A proline in a surface loop is the landmark of this site on TusD, a sulfurtransferase complex subunit from Alteromonadaceae. Our starting antibody Fv sets aromatic rings against it and reaches across to a neighbouring polar helix. Every structure and binding outcome here is a prediction, with no experiment behind it.

Target: MHQQFSIFVTKAPYDSRNNESALQFCYAATSSGHTIVQVFFYAAAVHTASNLLLPNSDEVNQREGWKRFANKHQVPLNVCTTAGARRGIVTQDDNLAFDNYDPAFSPVGMIEYFAALKANNFIGIQF

Starting Fv: VH: QVQLQESGPGLVKPSQTLSLTCSFSGFDLIFFFDRIGWIRQPSGKGLEWLAYINFFGRKRYNPSLKSRLTISKDTSKNQVSLKITSVTAADTAVYFCARWLQTIHSYWGQGTLVTVSS VL: DIQMTQSTSSLSASVGDRVTITCRASQRIDKNVAWYQQKPGKAVKLLIYYADNLQSGVPSRFSGSGSGTDYTLTISSLQQEDFATYFCQQQFTYPFTFGQGTKLEIK

Predicted complex (target, then binder):
């Protein structure tokens, strides 16, 4: 009955509904008594973490939506570092002049992440 | 229960290196990318964020102090350490460690006083 | 760096009073603010996160509000145990910065 989900998001905000659908799934799962163990952003979804994205006034701020969910449920928002760096999402420790990660999002090394995931029995759902 | 406890030298002479340790317990490390870090408060003054480290070793430092700070972890001992080099009287403060997920600093230690004096 | 300003450093009030403490950011921080309570000899306690969410275990007399650059912490009916120092923190960008604190004292 109780399930533990690891959510994978692959699509950028504002270019499709997949990113929004992932967030809606997370709210529905927690409302049904399930646990979201983490949300992992890779491919184009790494743009969700950019603090330089400015939505139009008539659009939902998808980054702030994820932050509200994550703060409420204490869910990690993890971003693939390799996919981020390829797309201009970088940390200041690697470049003293520039860091555009929203602090609510955590850069994650892929190898270490997947090794830890393999040791657990989570249900993976990709959006 | 989440618990954090600071330990430090109490007294440090100017120009020396200040070393602090935070021992923690009571949270699951495996898919919580919790951040553990340091905040200090000089007597009668405001709080100053210093640094954090996460489970995977990613670090952030306050840029104004970055050249003097080193944060590290020992996951096997559930410890996070901070070093501040070349200390002066301005480094006299109560030093807190804190745990947070995302940006929420939900658990703080009691603090440890460090005095920099000849 | 984002400067957080609590214009009042000390505030006197009586038990039962409604108390409001304000915090202003030097730029928009989009509700990325937390409120903390500090008492001597005790660990710092988180009260409010993301501007208006009450932390688990915190009494409902505490509430937060605000947007953009201006944020408030409200205690609706002050209790004896609420006399403490309160400070805000922005979590919008590094380095995280704090207001200087507002000490709430017995009138």
């Amino acid at each position: 009955m109780h399930q533990q989900f690891s959510i994978f998001v692959t699509k950028a905000p504002y270019d499709s509904r997949n990113n929004e659908s992932a967030l809606q799934f997370c709210y529905a799962a927690t409302s049904s008594g399930h646990t979201i163990v983490q949300v992992f952003f890779y491919a184009a979804a790494v743009h969700t973490a950019s603090n330089l994205l400015l939505p139009n006034s008539d659009e939902v701020n998808q980054r702030e939506g994820w932050k509200r969910f994550a703060n409420k449920h204490q869910v990690p928002l993890n971003v693939c570092t390799t996919a981020g760096a390829r797309r201009g999402i970088v940390t200041q420790d690697d470049n003293l002049a520039f860091d555009n990660y929203d602090p609510a999002f955590s850069p994650v090394g892929m190898i270490e992440y997947f090794a830890a995931l393999k040791a657990n029995n989570f249900i993976g759902i990709q959006f | 229960q989440v618990q954090l406890q600071e330990s430090g030298p109490g007294l440090v002479k100017p120009s020396q290196t200040l070393s602090l340790t935070c021992s923690f317990s009571g949270f699951d490390l495996i898919f919580f990318f919790d951040r553990i870090g340091w905040i200090r408060q000089p007597s009668g003054k405001g709080l100053e964020w210093l640094a954090y480290i996460n489970f995977f070793g990613r670090k952030r430092y306050n840029p104004s102090l970055k050249s003097r700070l080193t944060i590290s972890k020992d996951t096997s001992k559930n410890q996070v350490s901070l070093k501040i080099t070349s200390v002066t009287a301005a480094d006299t403060a109560v030093y807190f460690c804190a745990r947070w997920l995302q940006t929420i600093h939900s658990y703080w230690g009691q603090g440890t006083l460090v005095t920099v004096s000849s | 760096d984002i400067q957080m300003t609590q214009s009042t450093s000390s505030l006197s009030a009586s038990v039962g009073d409604r108390v409001t403490i304000t915090c202003r950011a030097s730029q928009r921080i989009d509700k990325n603010v937390a409120w903390y309570q500090q008492k001597p000899g005790k660990a710092v306690k988180l009260l409010i996160y993301y501007a208006d969410n009450l932390q688990s275990g915190v009494p409902s007399r505490f509430s937060g509000s605000g947007s953009g650059t201006d944020y408030t912490l409200t205690i609706s009916s002050l209790q004896q145990e609420d006399f403490a120092t309160y400070f805000c923190q922005q979590q919008f960008t590094y380095p995280f910065t704090f207001g200087q604190g507002t000490k709430l004292e017995i009138k």

Numbering is sequential along each chain. Binder residues carry VH or VL, and all others belong to TusD. The parent is the best design so far.

## Candidate 1

Problem: Is VL F96→Y, in CDR-L3, predicted to improve on the parent?

Solution: No, it is a step backward. The phenylalanine rests against the landmark proline, P103, whereas tyrosine finds no lasting partner. The pose shifts, and VH R35 loses its hydrogen bond to the P103 backbone. The added hydroxyl probably fits poorly at this nonpolar contact.

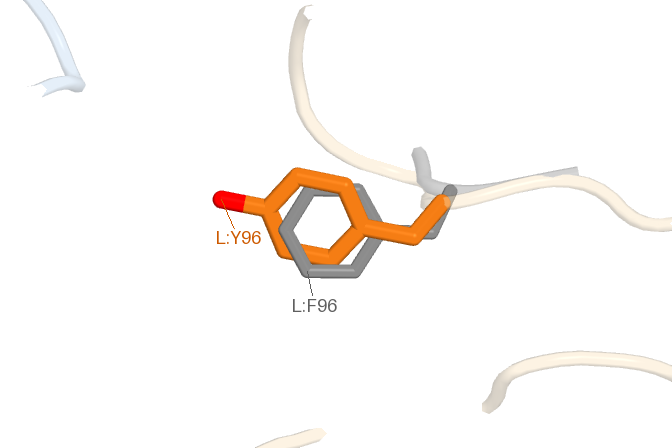
VL F96→Y, with the old binder laid onto the new pose, shows the old side chain in gray and the new in orange, with no target residue (blue in other close-ups) near enough to draw. Only one of the repeated predictions is pictured each time, with dashes for its possible hydrogen bonds; the text counts only contacts that most of the models share.

## Candidate 2

Problem: With VH F32→D/F56→I/Q102→V, would the modelled complex be more or less stable?

Solution: About equally stable, so the parent stays. Neither residue at VH 32 holds the target. VH I56 keeps the contact with E112 and adds V108, while VH V102 still meets A70 and A104 but cannot make glutamine's hydrogen bond to the V75 backbone. Gains and losses may cancel.

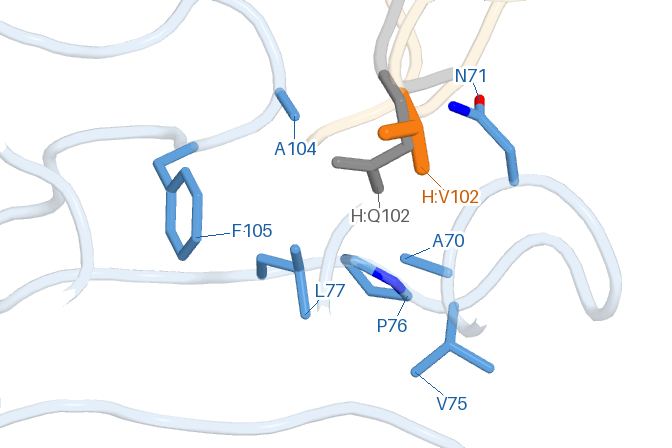
VH Q102→V is shown with A70, V75 and A104.

## Candidate 3

Problem: Judge VH F33→S, in CDR-H1: does predicted binding drop?

Solution: No, it holds steady, and we keep the parent. The ring lies against P76, N78 and Y113; serine instead hydrogen-bonds to N78 and S106. Polar bonds apparently make up for the lost aromatic surface.

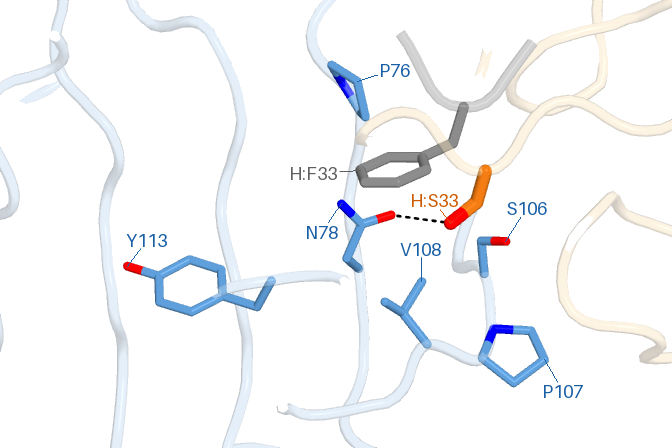
VH F33→S is shown with P76, N78, S106 and Y113.

## Candidate 4

Problem: True or false: VH R35→G/R60→T would boost predicted affinity.

Solution: False; it goes down. VH R35 hydrogen-bonds to S106 and the backbone of P103 and F105, and glycine replaces none of this. VH R60 touches T91 and forms a salt bridge with D99, whereas threonine only grazes Q92 and D99. The pose shifts, and either loss could be responsible.

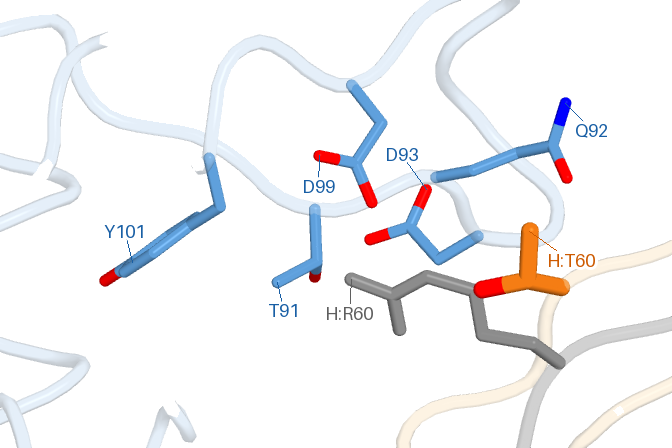
VH R60→T is shown with T91, Q92 and D99.

## Candidate 5

Problem: Is the VH F56→L variant expected to bind more tightly than the parent?

Solution: No, predicted binding is weaker. This CDR-H2 side chain moves from E112 to V108, and VH F31 leaves A116 and L117. Contact with E112 may matter, since isoleucine keeps it in candidate 2, although other mutations cloud that comparison.

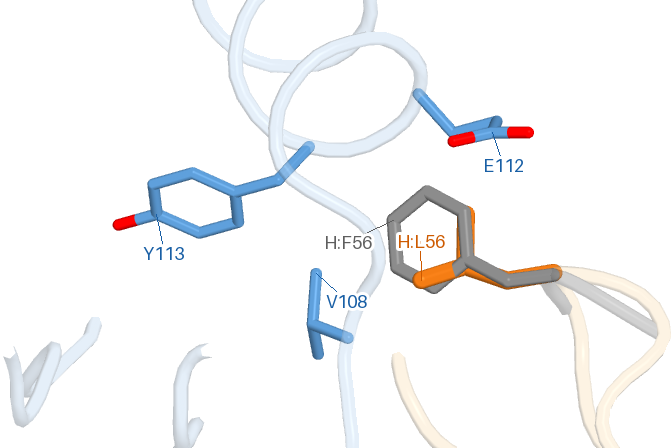
VH F56→L is shown with V108, E112 and Y113.

## Candidate 6

Problem: Does VH R58→M, in CDR-H2, outperform the parent in computed binding?

Solution: No, they perform alike, and arginine stays. Both side chains lean on P107, suggesting that in this parent a long aliphatic stem matters more than the charge.

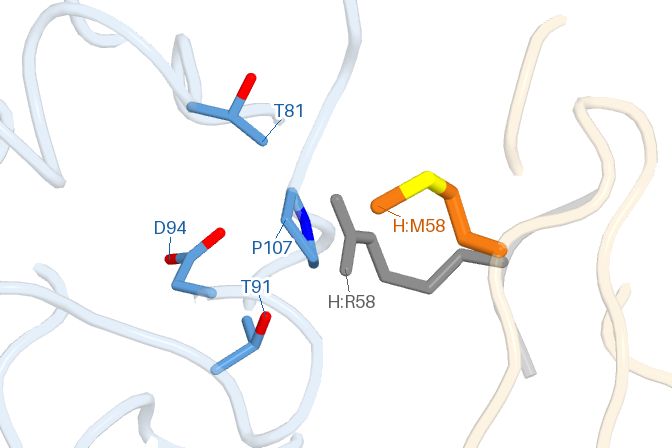
VH R58→M is shown with T81, T91 and P107.

## Candidate 7

Problem: Would you say VH Q102→V/VL F92→Y is a predicted improvement?

Solution: Yes, and it becomes the parent. In CDR-H3, valine gives up the V75 backbone bond but adds N71 to its contacts with A70 and A104, and the VH T103 backbone now hydrogen-bonds to N71. VL Y92 merely brushes the target, though more broadly than phenylalanine. Compact valine may let its loop settle against the helix, but neither mutation is tested alone, and candidate 2 contains it without a net gain.

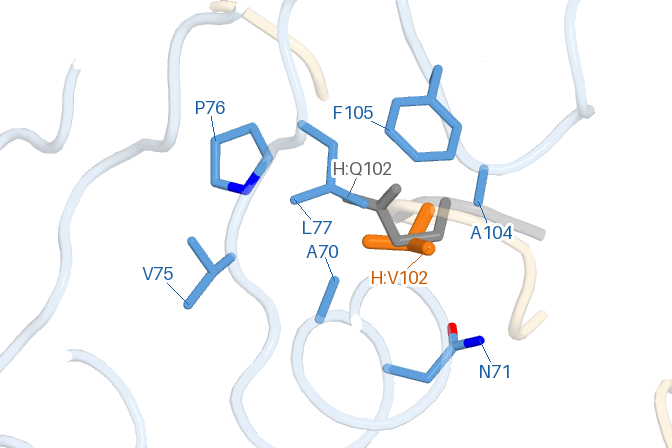
VH Q102→V is shown with A70, N71 and A104.

## Candidate 8

Problem: If VH R60→L went into CDR-H2, would the modelled complex be more or less stable?

Solution: Less stable. The salt bridge to D99 disappears, leucine only skims P103, and the pose shifts. This single mutation supports what candidate 4 suggests: the acidic loop prefers a long, positively charged partner.

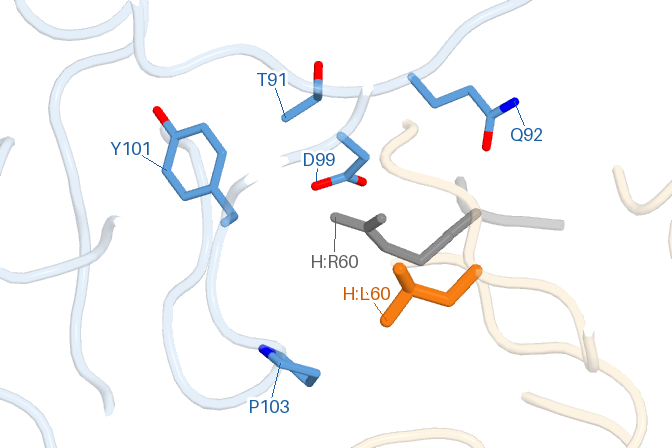
VH R60→L is shown with T91, D99 and P103.

## Candidate 9

Problem: Judge VL D30→T/Y49→W/Q91→T: does predicted binding drop?

Solution: No, it climbs, and all three are carried forward. VL D30, in CDR-L1, holds a negative charge near E64; threonine instead nestles against that glutamate and hydrogen-bonds to it. In the framework, VL W49 covers N71 and K72 as tyrosine does, while VL 91 remains peripheral. Relief of charge repulsion is a plausible explanation, though it is not isolated.

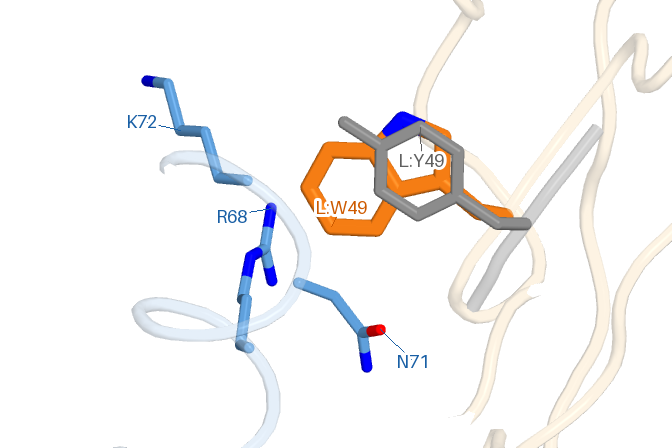
VL Y49→W is shown with R68, N71 and K72.

## Candidate 10

Problem: True or false: VH F56→Q/VH L101→A/VL T93→W would raise computed affinity.

Solution: False; it falls. VH Q56 hydrogen-bonds to E112, replacing ring contacts with E112 and A115, and VL W93 spreads over D99, Y101 and P103. However, VH A101 is too short to reproduce leucine's fit against Q74, V75 and P76. The pose shifts, and VH F33 leaves P76, N78 and A116. The new contacts apparently cannot repay these losses.

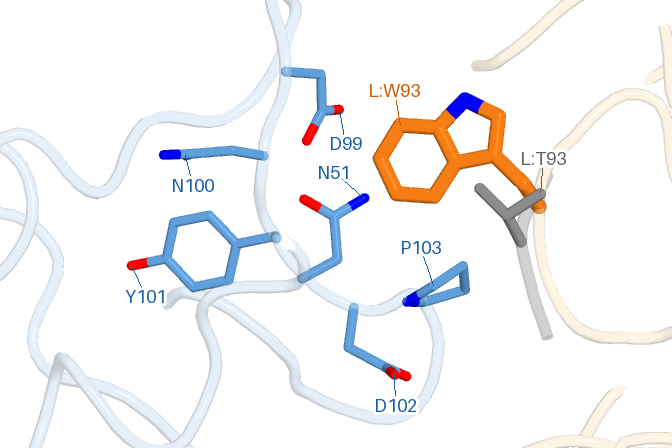
VL T93→W is shown with D99, Y101 and P103.

## Candidate 11

Problem: Is the VH S106→R variant predicted to bind more tightly than the parent?

Solution: Yes, and it takes over as parent. This CDR-H3 serine has no stable contact, whereas arginine hydrogen-bonds to the N71 backbone and lies along Q74. Its length probably brings a donor to a carbonyl that serine cannot reach.

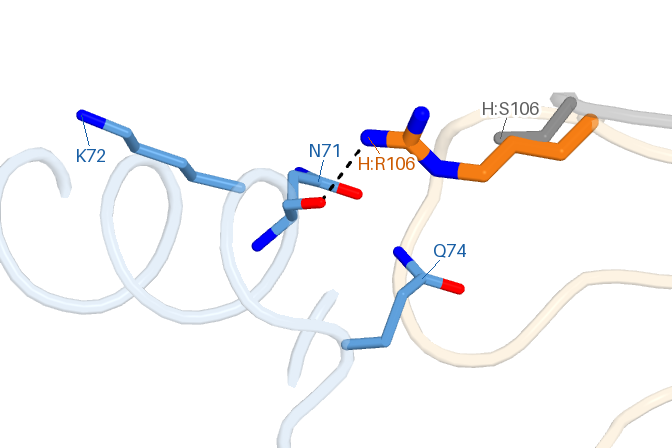
VH S106→R is shown with N71, K72 and Q74.

## Candidate 12

Problem: Does VH L101→F/VL N32→M outperform the parent in modelled binding?

Solution: No, it underperforms by a wide margin. VH F101 keeps Q74 and P76 but loses V75. VL M32 touches K67, R68 and N71 without asparagine's hydrogen bonds to E64 and K67, and the pose shifts. A bulkier ring, poorly satisfied charges or both may be responsible.

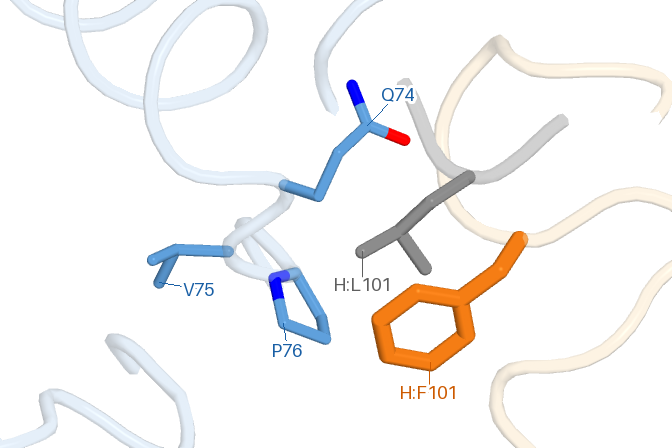
VH L101→F is shown with Q74, V75 and P76.

## Candidate 13

Problem: Can you tell whether VH I104→Q, in CDR-H3, is a predicted improvement?

Solution: It is a large step backward. Isoleucine presses against N71 while its backbone hydrogen-bonds to that residue; glutamine hardly reaches it. The pose shifts, and VH R35 loses its bonds to F105 and target S106. The branched side chain may brace the loop in a way flexible glutamine cannot.

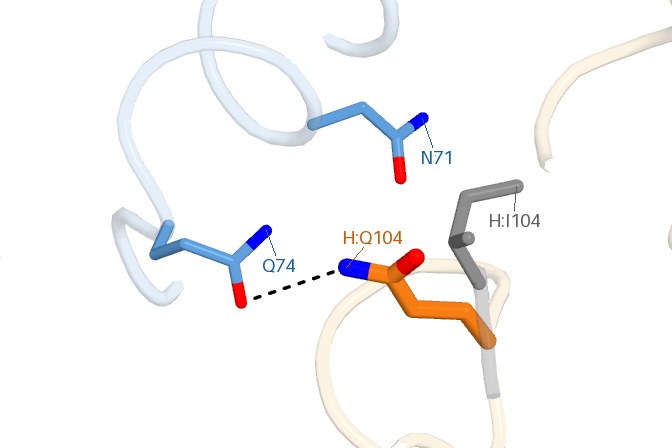
VH I104→Q is shown with N71 and Q74.

## Candidate 14

Problem: Would VH R35→S/VL Y92→F/VL F96→V make the computed complex more or less stable?

Solution: Less stable. VL V96 still meets P103 and VL 92 stays marginal, but VH S35 loses arginine's hydrogen bonds to P103, F105 and target S106, and the pose moves. As in candidate 4, losing that network is a likely cause, though other mutations accompany it.

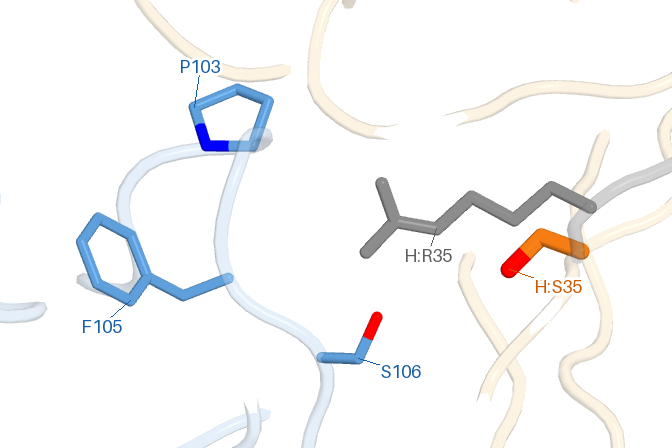
VH R35→S is shown with target P103, F105 and S106.

## Candidate 15

Problem: Judge VH R58→T/VL W49→Y/VL F96→L: does predicted binding drop?

Solution: Yes, it drops. In this parent VH R58 forms a salt bridge with D93, which threonine loses while keeping the P107 contacts. The charge may therefore matter more than in candidate 6. VL Y49 and VL L96 keep their partners, but their smaller surfaces could also contribute.

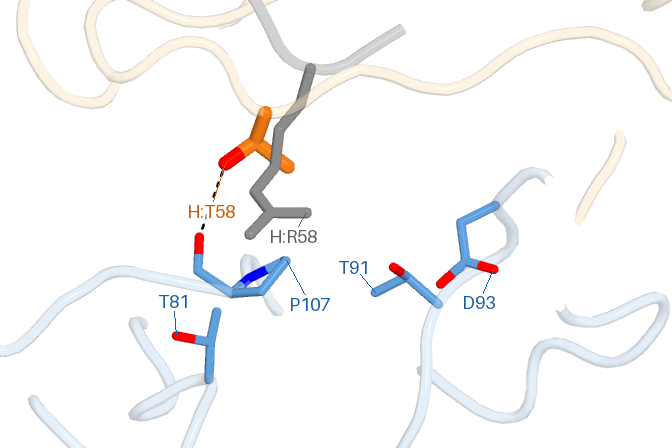
VH R58→T is shown with D93 and P107.

## What the predictions favor

The best design is candidate 11, which carries VH Q102→V/S106→R and VL D30→T/Y49→W/Q91→T/F92→Y. It is predicted, with a confidently modelled interface, to bind far better than the start.

Final Fv: VH: QVQLQESGPGLVKPSQTLSLTCSFSGFDLIFFFDRIGWIRQPSGKGLEWLAYINFFGRKRYNPSLKSRLTISKDTSKNQVSLKITSVTAADTAVYFCARWLVTIHRYWGQGTLVTVSS VL: DIQMTQSTSSLSASVGDRVTITCRASQRITKNVAWYQQKPGKAVKLLIWYADNLQSGVPSRFSGSGSGTDYTLTISSLQQEDFATYFCQQTYTYPFTFGQGTKLEIK

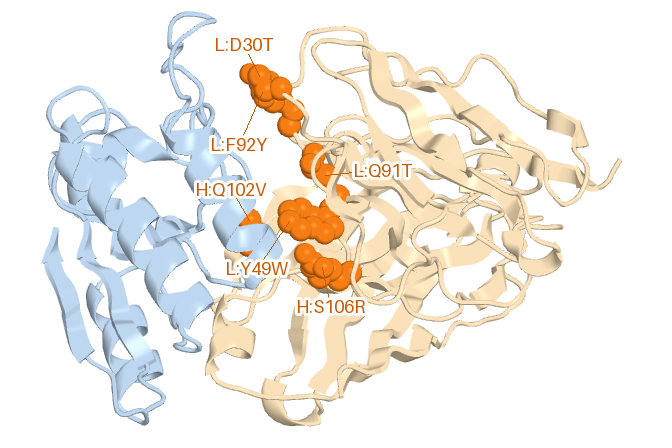
The final complex shows TusD in pale blue and the Fv in pale orange, with mutated side chains as orange spheres.

Around N71, the predictions favor a closely fitted CDR-H3, with aliphatic VH L101, VH V102 and especially VH I104, plus the long reach of VH R106. Near E64 and K67, they favor neutral hydrogen-bonding residues at VL 30 and VL 32, with an aromatic VL 49 further along the helix. The target's loops appear to want arginines: VH R35 for backbone carbonyls, VH R60 for D99 and, less certainly, VH R58 for D93. Phenylalanine suits VL 96 against P103 and VH 56 against E112, while VH 33 tolerates serine in the starting design.

The predictions argue against a negative charge beside E64, a tyrosine at VL 96, glutamine at VH 104 and shortening the arginines at VH 35 and VH 60. Resizing VH L101 also looks risky, although that evidence comes only from combined mutations.